Reshaping a nanobody against a biotin carboxyl carrier protein

The starting design is a 123-residue nanobody that sits with its CDR2 along a strand of the target, an Actinomycetes acetyl-CoA carboxylase biotin carboxyl carrier protein subunit. Every structure and outcome here is computed, and none is measured.

Target: PLAPLAAALADASTRAGRFGGWRNLPSQPQVKRYAMAGEEHEVRYHHTRTGLTADGVRVVHADAERVVLETDGVRRRFDIARHGDRIHVNATALTALPRFPDPTTQHAPGSLLAPMPGTVVRVAEGLTEGATVQAGQPLLWLEAMKMEHRITAPSTGTLAELNAVPGQQVTVGSLLAVVQAT

Starting nanobody: QVQLQESGGGLVQPGGSLRLSCAASGDISRFNMIGWYRQAPGHQRELVAVKMIYSPPNYTESVKGRFTISRDNARKMVYLQMNSLKPEDTAVYYCNAIYIYRYGGKYGYPEYWGQGTQVTVSS

Predicted structure:
Amino acid sequence: PLAPLAAALADASTRAGRFGGWRNLPSQPQVKRYAMAGEEHEVRYHHTRTGLTADGVRVVHADAERVVLETDGVRRRFDIARHGDRIHVNATALTALPRFPDPTTQHAPGSLLAPMPGTVVRVAEGLTEGATVQAGQPLLWLEAMKMEHRITAPSTGTLAELNAVPGQQVTVGSLLAVVQAT
Amino acid sequence: QVQLQESGGGLVQPGGSLRLSCAASGDISRFNMIGWYRQAPGHQRELVAVKMIYSPPNYTESVKGRFTISRDNARKMVYLQMNSLKPEDTAVYYCNAIYIYRYGGKYGYPEYWGQGTQVTVSS
């Protein structure tokens, strides 16, 4: 879908000249993210000497209120209206996502997610689902970056889930445990 | 996008101290992991210090007791206090951060690196 790219180019156009010929990253794309129809869209574009560009399209026109893109010989017009973080591109509603998503809105309360790839080395002895745990109590150890990292309870409460098993390989975002605060 | 920029490196005699600073262009209170890495000529980049969201700070064995990672969220700064420096601590030091987010049922984990600051320990 082209609507997120159009929104990004319109936003970039409002910033034209702000950097006065800034070229510190001429070969690196600018990246913006939008929520559209319940999904996250990441779009990439470049500032070049001749204007804004993006892969797979020709940017015919871009300003704060209108973007015209050409693909496969077809020009498409996108009318943009912005109200804070809410952006309408023609009839499509988008939400601009912050540069840093708020971590507290990403994690269900009490969920312990693996912060990096690694291996579960061990789980605390005597730890069972349903047990009471104290804030800061060690729950498991994760080997990553050639170190063992002690993972602790974020709050006092009930260990509702214990998904980590010694020897288990995990990826970023793997659910290790859930502590329901009391 | 977050930009990280290190400063505070330099030339120091063995036994001396330096404090490295890493300025972030965005809110750092919400990083899932912040850390310092170093790379000496001819060697692989190695982790020096890390603070993960649900863990106490952790350090590679060769710097434990001598280095301390810390941060000042209001100033958007990450620090590495380096005491009792040794010639083997000579390296380019890099600030690193990882942010994990979930939106629409998917996880993203952008990783940010600074450009590095040189630390040289010699007499």

Numbering is sequential along each chain. Binder Y54 pairs backbones with target T152, CDR3 lies against target F100, P101 and V172, and framework L47 covers target M145 and M147. Each design alters the incumbent, the best so far.

What follows from P56T and I100V, where binder P56 rests on target R150 and I100 on V172? The predicted effect is neutral. The threonine only grazes target R150 and T152, while the valine still reaches V172. Neither change is kept.

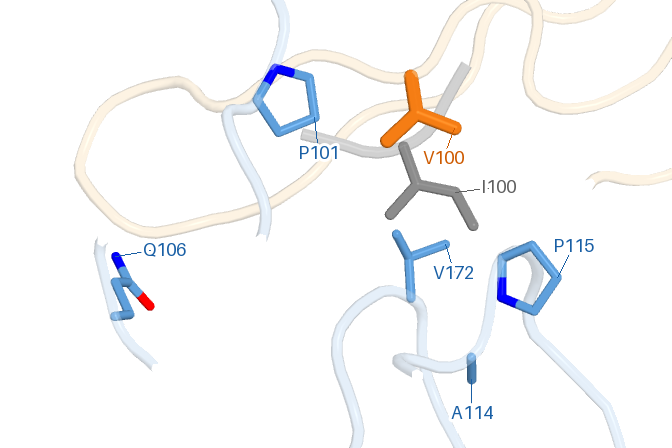
I100V among target P101, Q106, P115 and V172, with the old side chain gray, the new orange and the target blue. The close-ups each come from a single predicted structure, whose polar contacts are dashed; the description keeps to bonds found in a majority of the models.

Binder Y99 packs against target F100 and P101 and hydrogen-bonds to P101's backbone, while P110 has no stable partner. How do Y99V and P110Y fare? They bring a predicted gain and join the incumbent. The pose shifts, V99 has no lasting contact and Y110 merely brushes target R99 and F100, so contacts explain little and neither change can claim the credit.

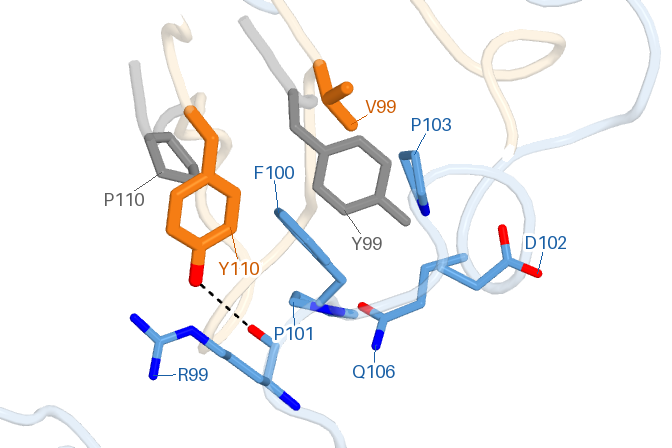
Y99V and P110Y beside target R99, F100 and P101.

What about S55F with Y103G, when binder S55 hydrogen-bonds to the backbone of target R150 and Y103 leans on target E40? The predicted loss is large, and no reliable pose emerges. A ring might crowd the strand, or glycine might loosen CDR3.

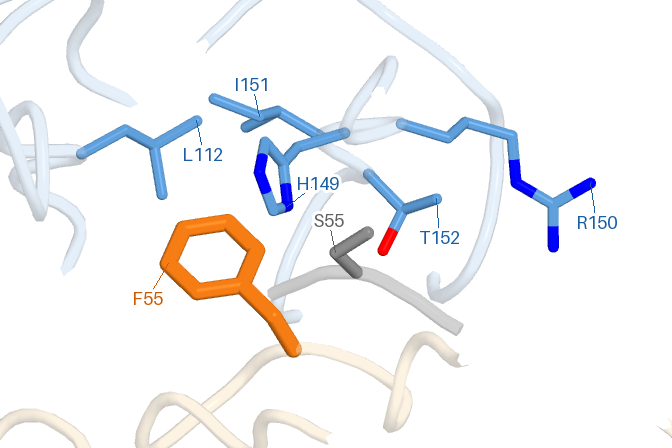
S55F near target H149, R150, I151 and T152.

How does S55G do alone, replacing the same hydrogen-bonding serine? The modelled interface holds level, so the incumbent stands. Glycine skims target R150 and T152, binder Y54 loses one hydrogen bond to T152, and binder R30 reaches target P103. The serine's bond appears dispensable.

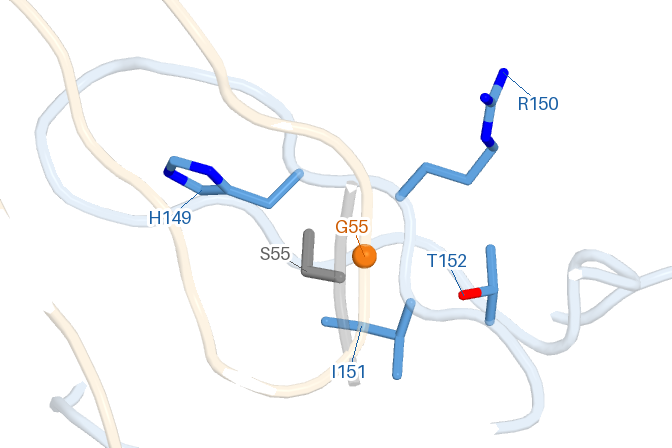
S55G beside target R150 and T152.

Binder I98 lightly touches target P115. What does I98L do? It makes no real predicted difference and is set aside. Leucine meets target V172 while binder P56 leaves R150, perhaps an even trade.

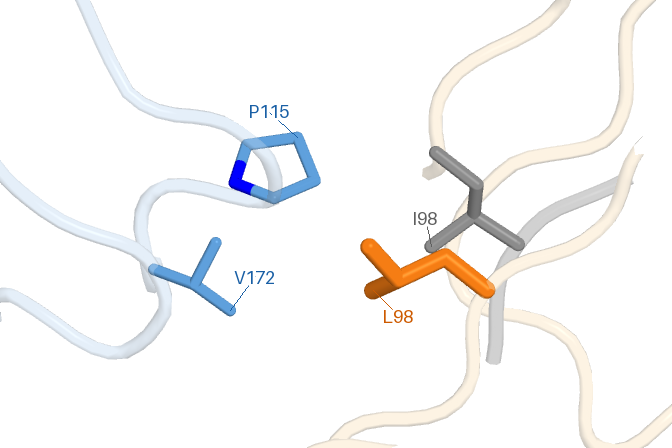
I98L with target P115 and V172.

Binder N58 contacts target M147 and H149 and hydrogen-bonds to E148's backbone, while Y101 covers target P101. What comes of N58D with Y101L? The modelled interface deteriorates. Aspartate bonds to H149 but loses M147 and E148, and leucine moves to target F100. Losing the amide's hydrogen-bond donor may matter, though the leucine could be responsible.

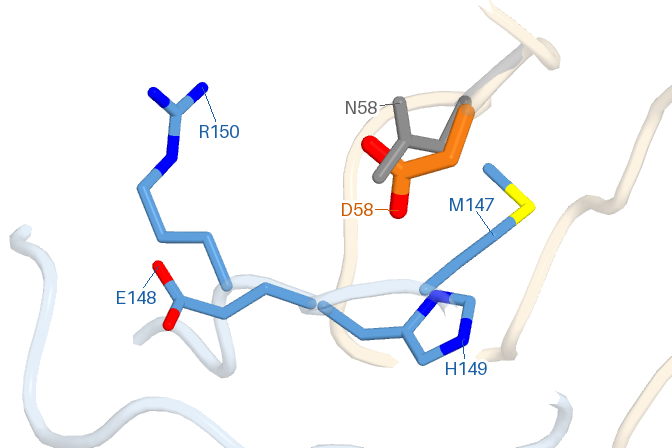
N58D in overlay with target M147, E148 and H149.

What of G104E and Y109H, where binder G104 grazes target E40 and Y109 lies on V172? The predicted effect is negligible, and the incumbent remains. Glutamate finds no regular partner, and histidine keeps the V172 contact, suggesting that a smaller ring suffices.

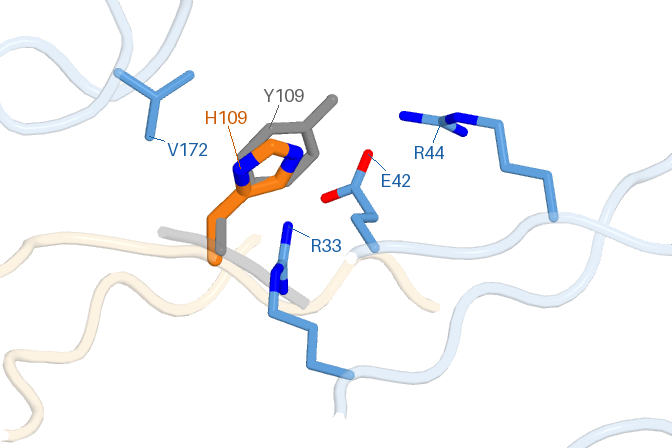
Y109H in overlay with target R33, E42, R44 and V172.

Binder Y54 packs against target L112 and P154 besides its backbone bonds to T152. How does Y54R fare? The predicted effect is strongly negative. The pose shifts, yet arginine retains those contacts, so they cannot explain the result. A flexible, charged chain probably suits this nonpolar patch less than a ring does.

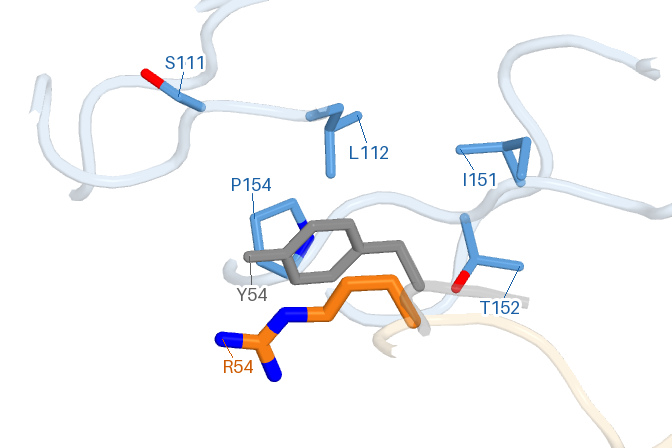
Y54R near target L112, T152 and P154.

Binder I53 has no consistent target contact. What happens with I53E? The modelled interface improves, making this the incumbent. In a shifted pose, glutamate just brushes target H107. That is thin evidence for a cause, though a polar group may suit an exposed position.

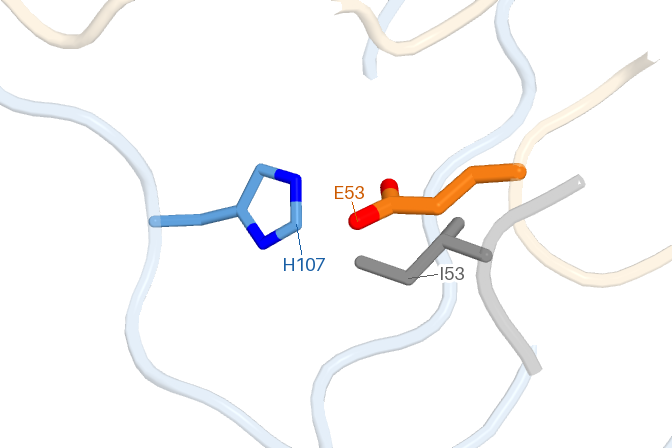
I53E with target H107.

How do S29Y and Y107K perform, given that binder S29 skims target Q106 and Y107 covers target L113 and G173? The prediction is essentially unchanged, and neither is retained. The new tyrosine meets target P103, while lysine only grazes L113, G173 and L175 and binder I100 leaves P115. These shifts may cancel.

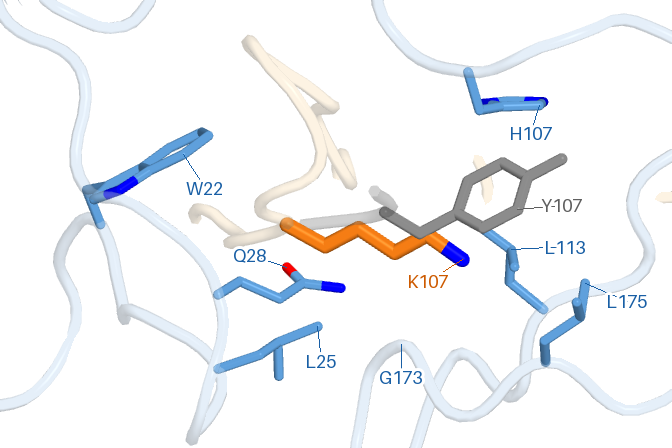
Y107K near target L113, G173 and L175.

Binder M33 nestles against target P115, M116 and M145, and Y103 now brushes target F100 and P101. What follows from M33D with Y103N? A large predicted loss results, with no dependable pose. Burying a charge among nonpolar residues is a plausible cause, although the changes are not separated.

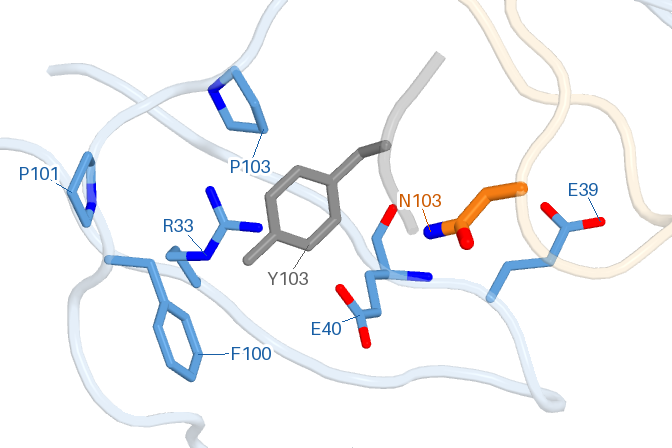
Y103N in overlay with target R33, E40, F100 and P101.

What if S55F accompanies Y103E, replacing the binder's bond to target R150 and its light touch on F100 and P101? The modelled interface deteriorates sharply. Phenylalanine meets target I151, glutamate meets target Q30, and binder Y54 loses its backbone bonds to T152. Both S55F designs do badly, suggesting that bulk disrupts the strand pairing, but both also alter binder Y103.

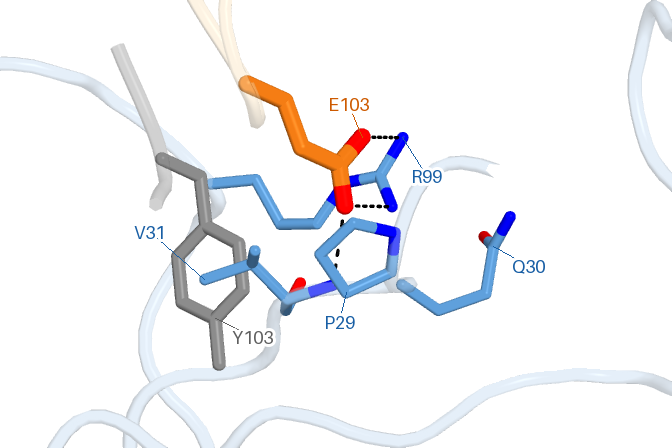
Y103E in overlay with target P29, Q30, V31 and R99.

Binder M52 fits against target P115, M116 and H149, and P56 against R150. What do M52H and P56W bring? The predicted loss is large. Histidine contacts P115 and I151 but neither M116 nor H149. Tryptophan stays on R150, while binder S55 loses its bond there. These rings may fit the strand poorly.

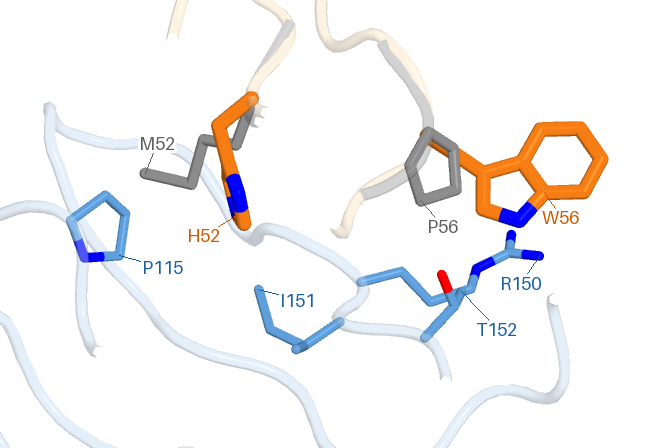
M52H and P56W in overlay with target P115, R150 and I151.

How do Y54V and Y107H fare, with binder Y54 on target L112, P154 and T152, and Y107 on L113 and G173? The predicted effect is negative. Valine keeps L112 and the backbone bonds but exchanges P154 for I151, and histidine makes only glancing contacts. Reduced nonpolar coverage at either site could be the reason.

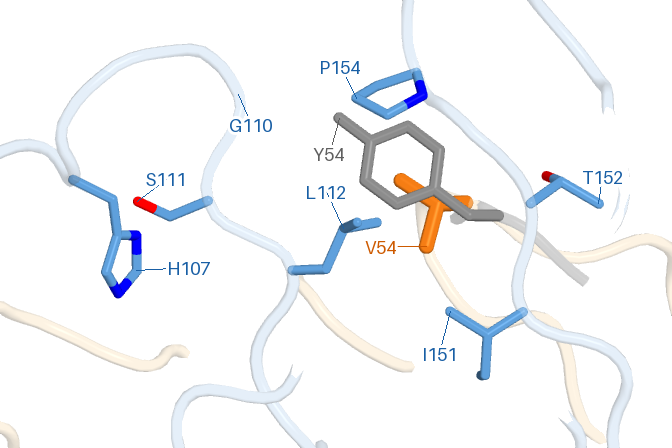
Y54V near target L112, I151, T152 and P154.

Binder E53 grazes target H107, and Y103 grazes F100 and P101. What comes of E53S with Y103F? Together they give a predicted loss. Serine has no lasting partner, phenylalanine settles on target P98, and binder I100 leaves target G173. Surrendering the glutamate may contribute, given its earlier benefit.

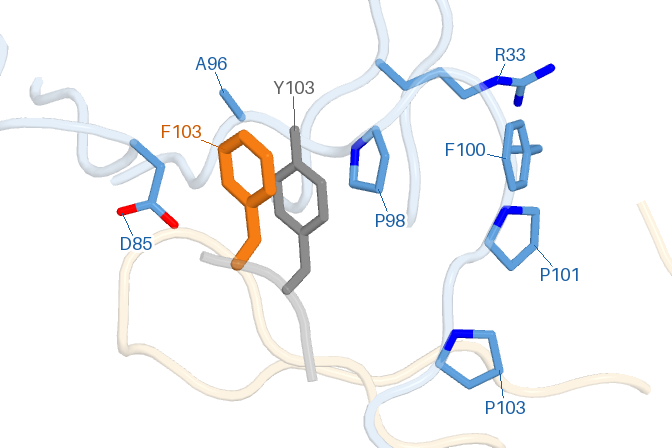
Y103F near target P98, F100 and P101.

What about V50E with Y103W, where binder V50 rests on target M145 and Y103 lightly touches F100 and P101? The modelled interface deteriorates greatly. The nanobody adopts a different pose, with glutamate forming a salt bridge to target R86 and a hydrogen bond to H88, and tryptophan on target A108 and E161. The charge may be unwelcome on the original methionine surface.

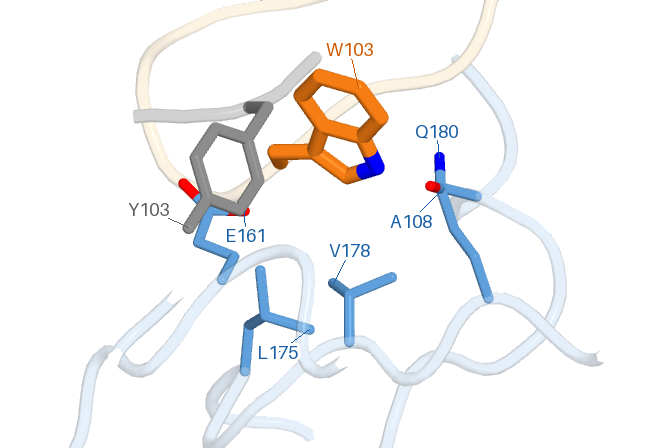
Y103W in overlay with target A108, E161 and L175.

Binder Y54 still contacts target L112, P154 and T152, while Y110 has no stable partner. What do Y54G and Y110D do? The predicted effect is strongly negative. Glycine retains only a backbone bond to T152, aspartate finds nothing steady, and binder N58 parts from target H149. Losing the ring at binder position 54 probably matters, as with the other replacements there.

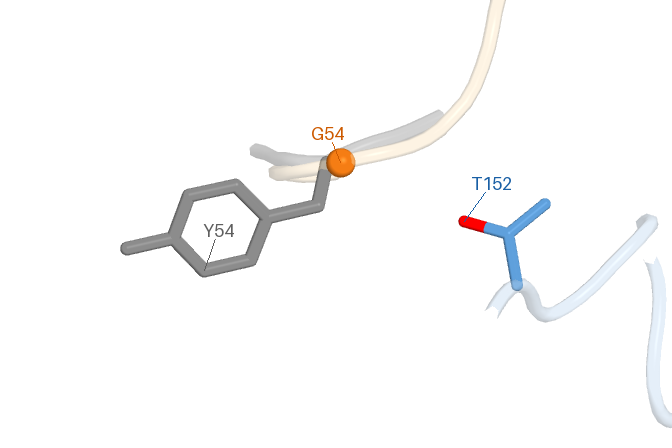
Y54G in overlay with target T152.

How do M33A and S55G fare, with binder M33 on target P115, M116 and M145, and S55 bonded to R150's backbone? They yield a predicted gain and are kept. Alanine holds P115, and glycine skims R150 and T152. Binder V50 moves from target M145 to M116, R30 reaches target P103, and Y110 bonds to target P98's backbone, while Y54 loses one bond to T152. S55G alone was neutral in an earlier incumbent, hinting that alanine allows a better fit, though M33A is never tested alone.

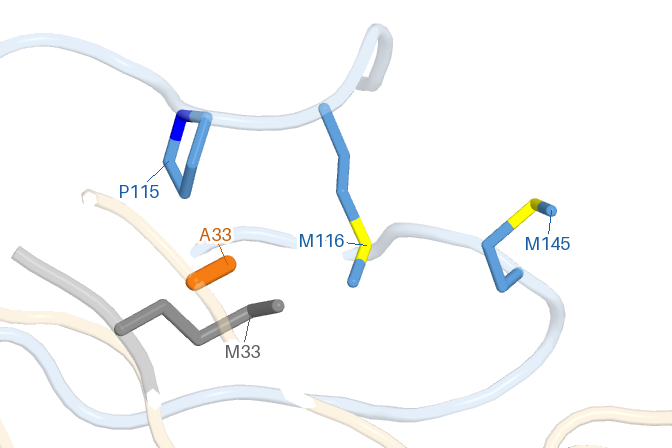
M33A with target P115, M116 and M145.

The best design therefore carries M33A, I53E, S55G, Y99V and P110Y. Its predicted gain over the start is large, and its interface is modelled with moderate confidence.

Final nanobody: QVQLQESGGGLVQPGGSLRLSCAASGDISRFNAIGWYRQAPGHQRELVAVKMEYGPPNYTESVKGRFTISRDNARKMVYLQMNSLKPEDTAVYYCNAIVIYRYGGKYGYYEYWGQGTQVTVSS

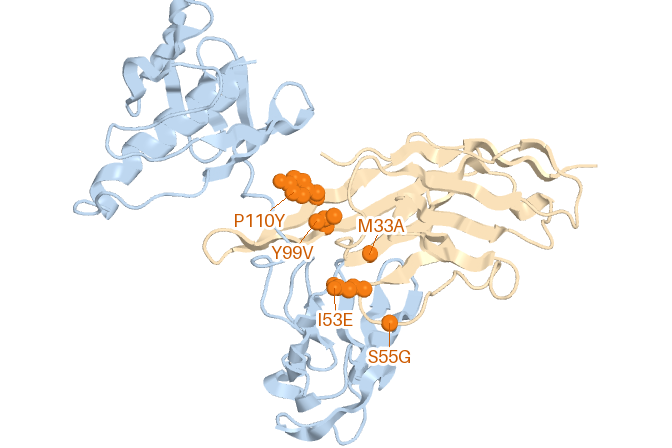
The final complex, with the target pale blue, the binder pale orange and changed side chains as orange spheres.

The predictions favor a binder whose CDR2 pairs with the target's strand at T152, with tyrosine at binder position 54 covering target L112 and P154. They favor glutamate at 53, a small residue at 55, and retaining M52 against target P115, M116 and H149 and N58 for hydrogen bonds to E148 and H149. Nonpolar binder A33, L47 and V50 suit the target's patch of P115, M116, M145 and M147. In CDR3, I100 and Y109 cover target V172, while V99, Y101, Y103 and Y110 line the target loop from L97 to P101.

The predictions disfavor replacing binder Y54. On the weaker evidence of paired changes, they also disfavor acids at 33 or 50 and bulky rings at 55 or 56. Every design replacing binder Y103 shows a predicted loss, always alongside another change, so keeping that tyrosine is the cautious choice.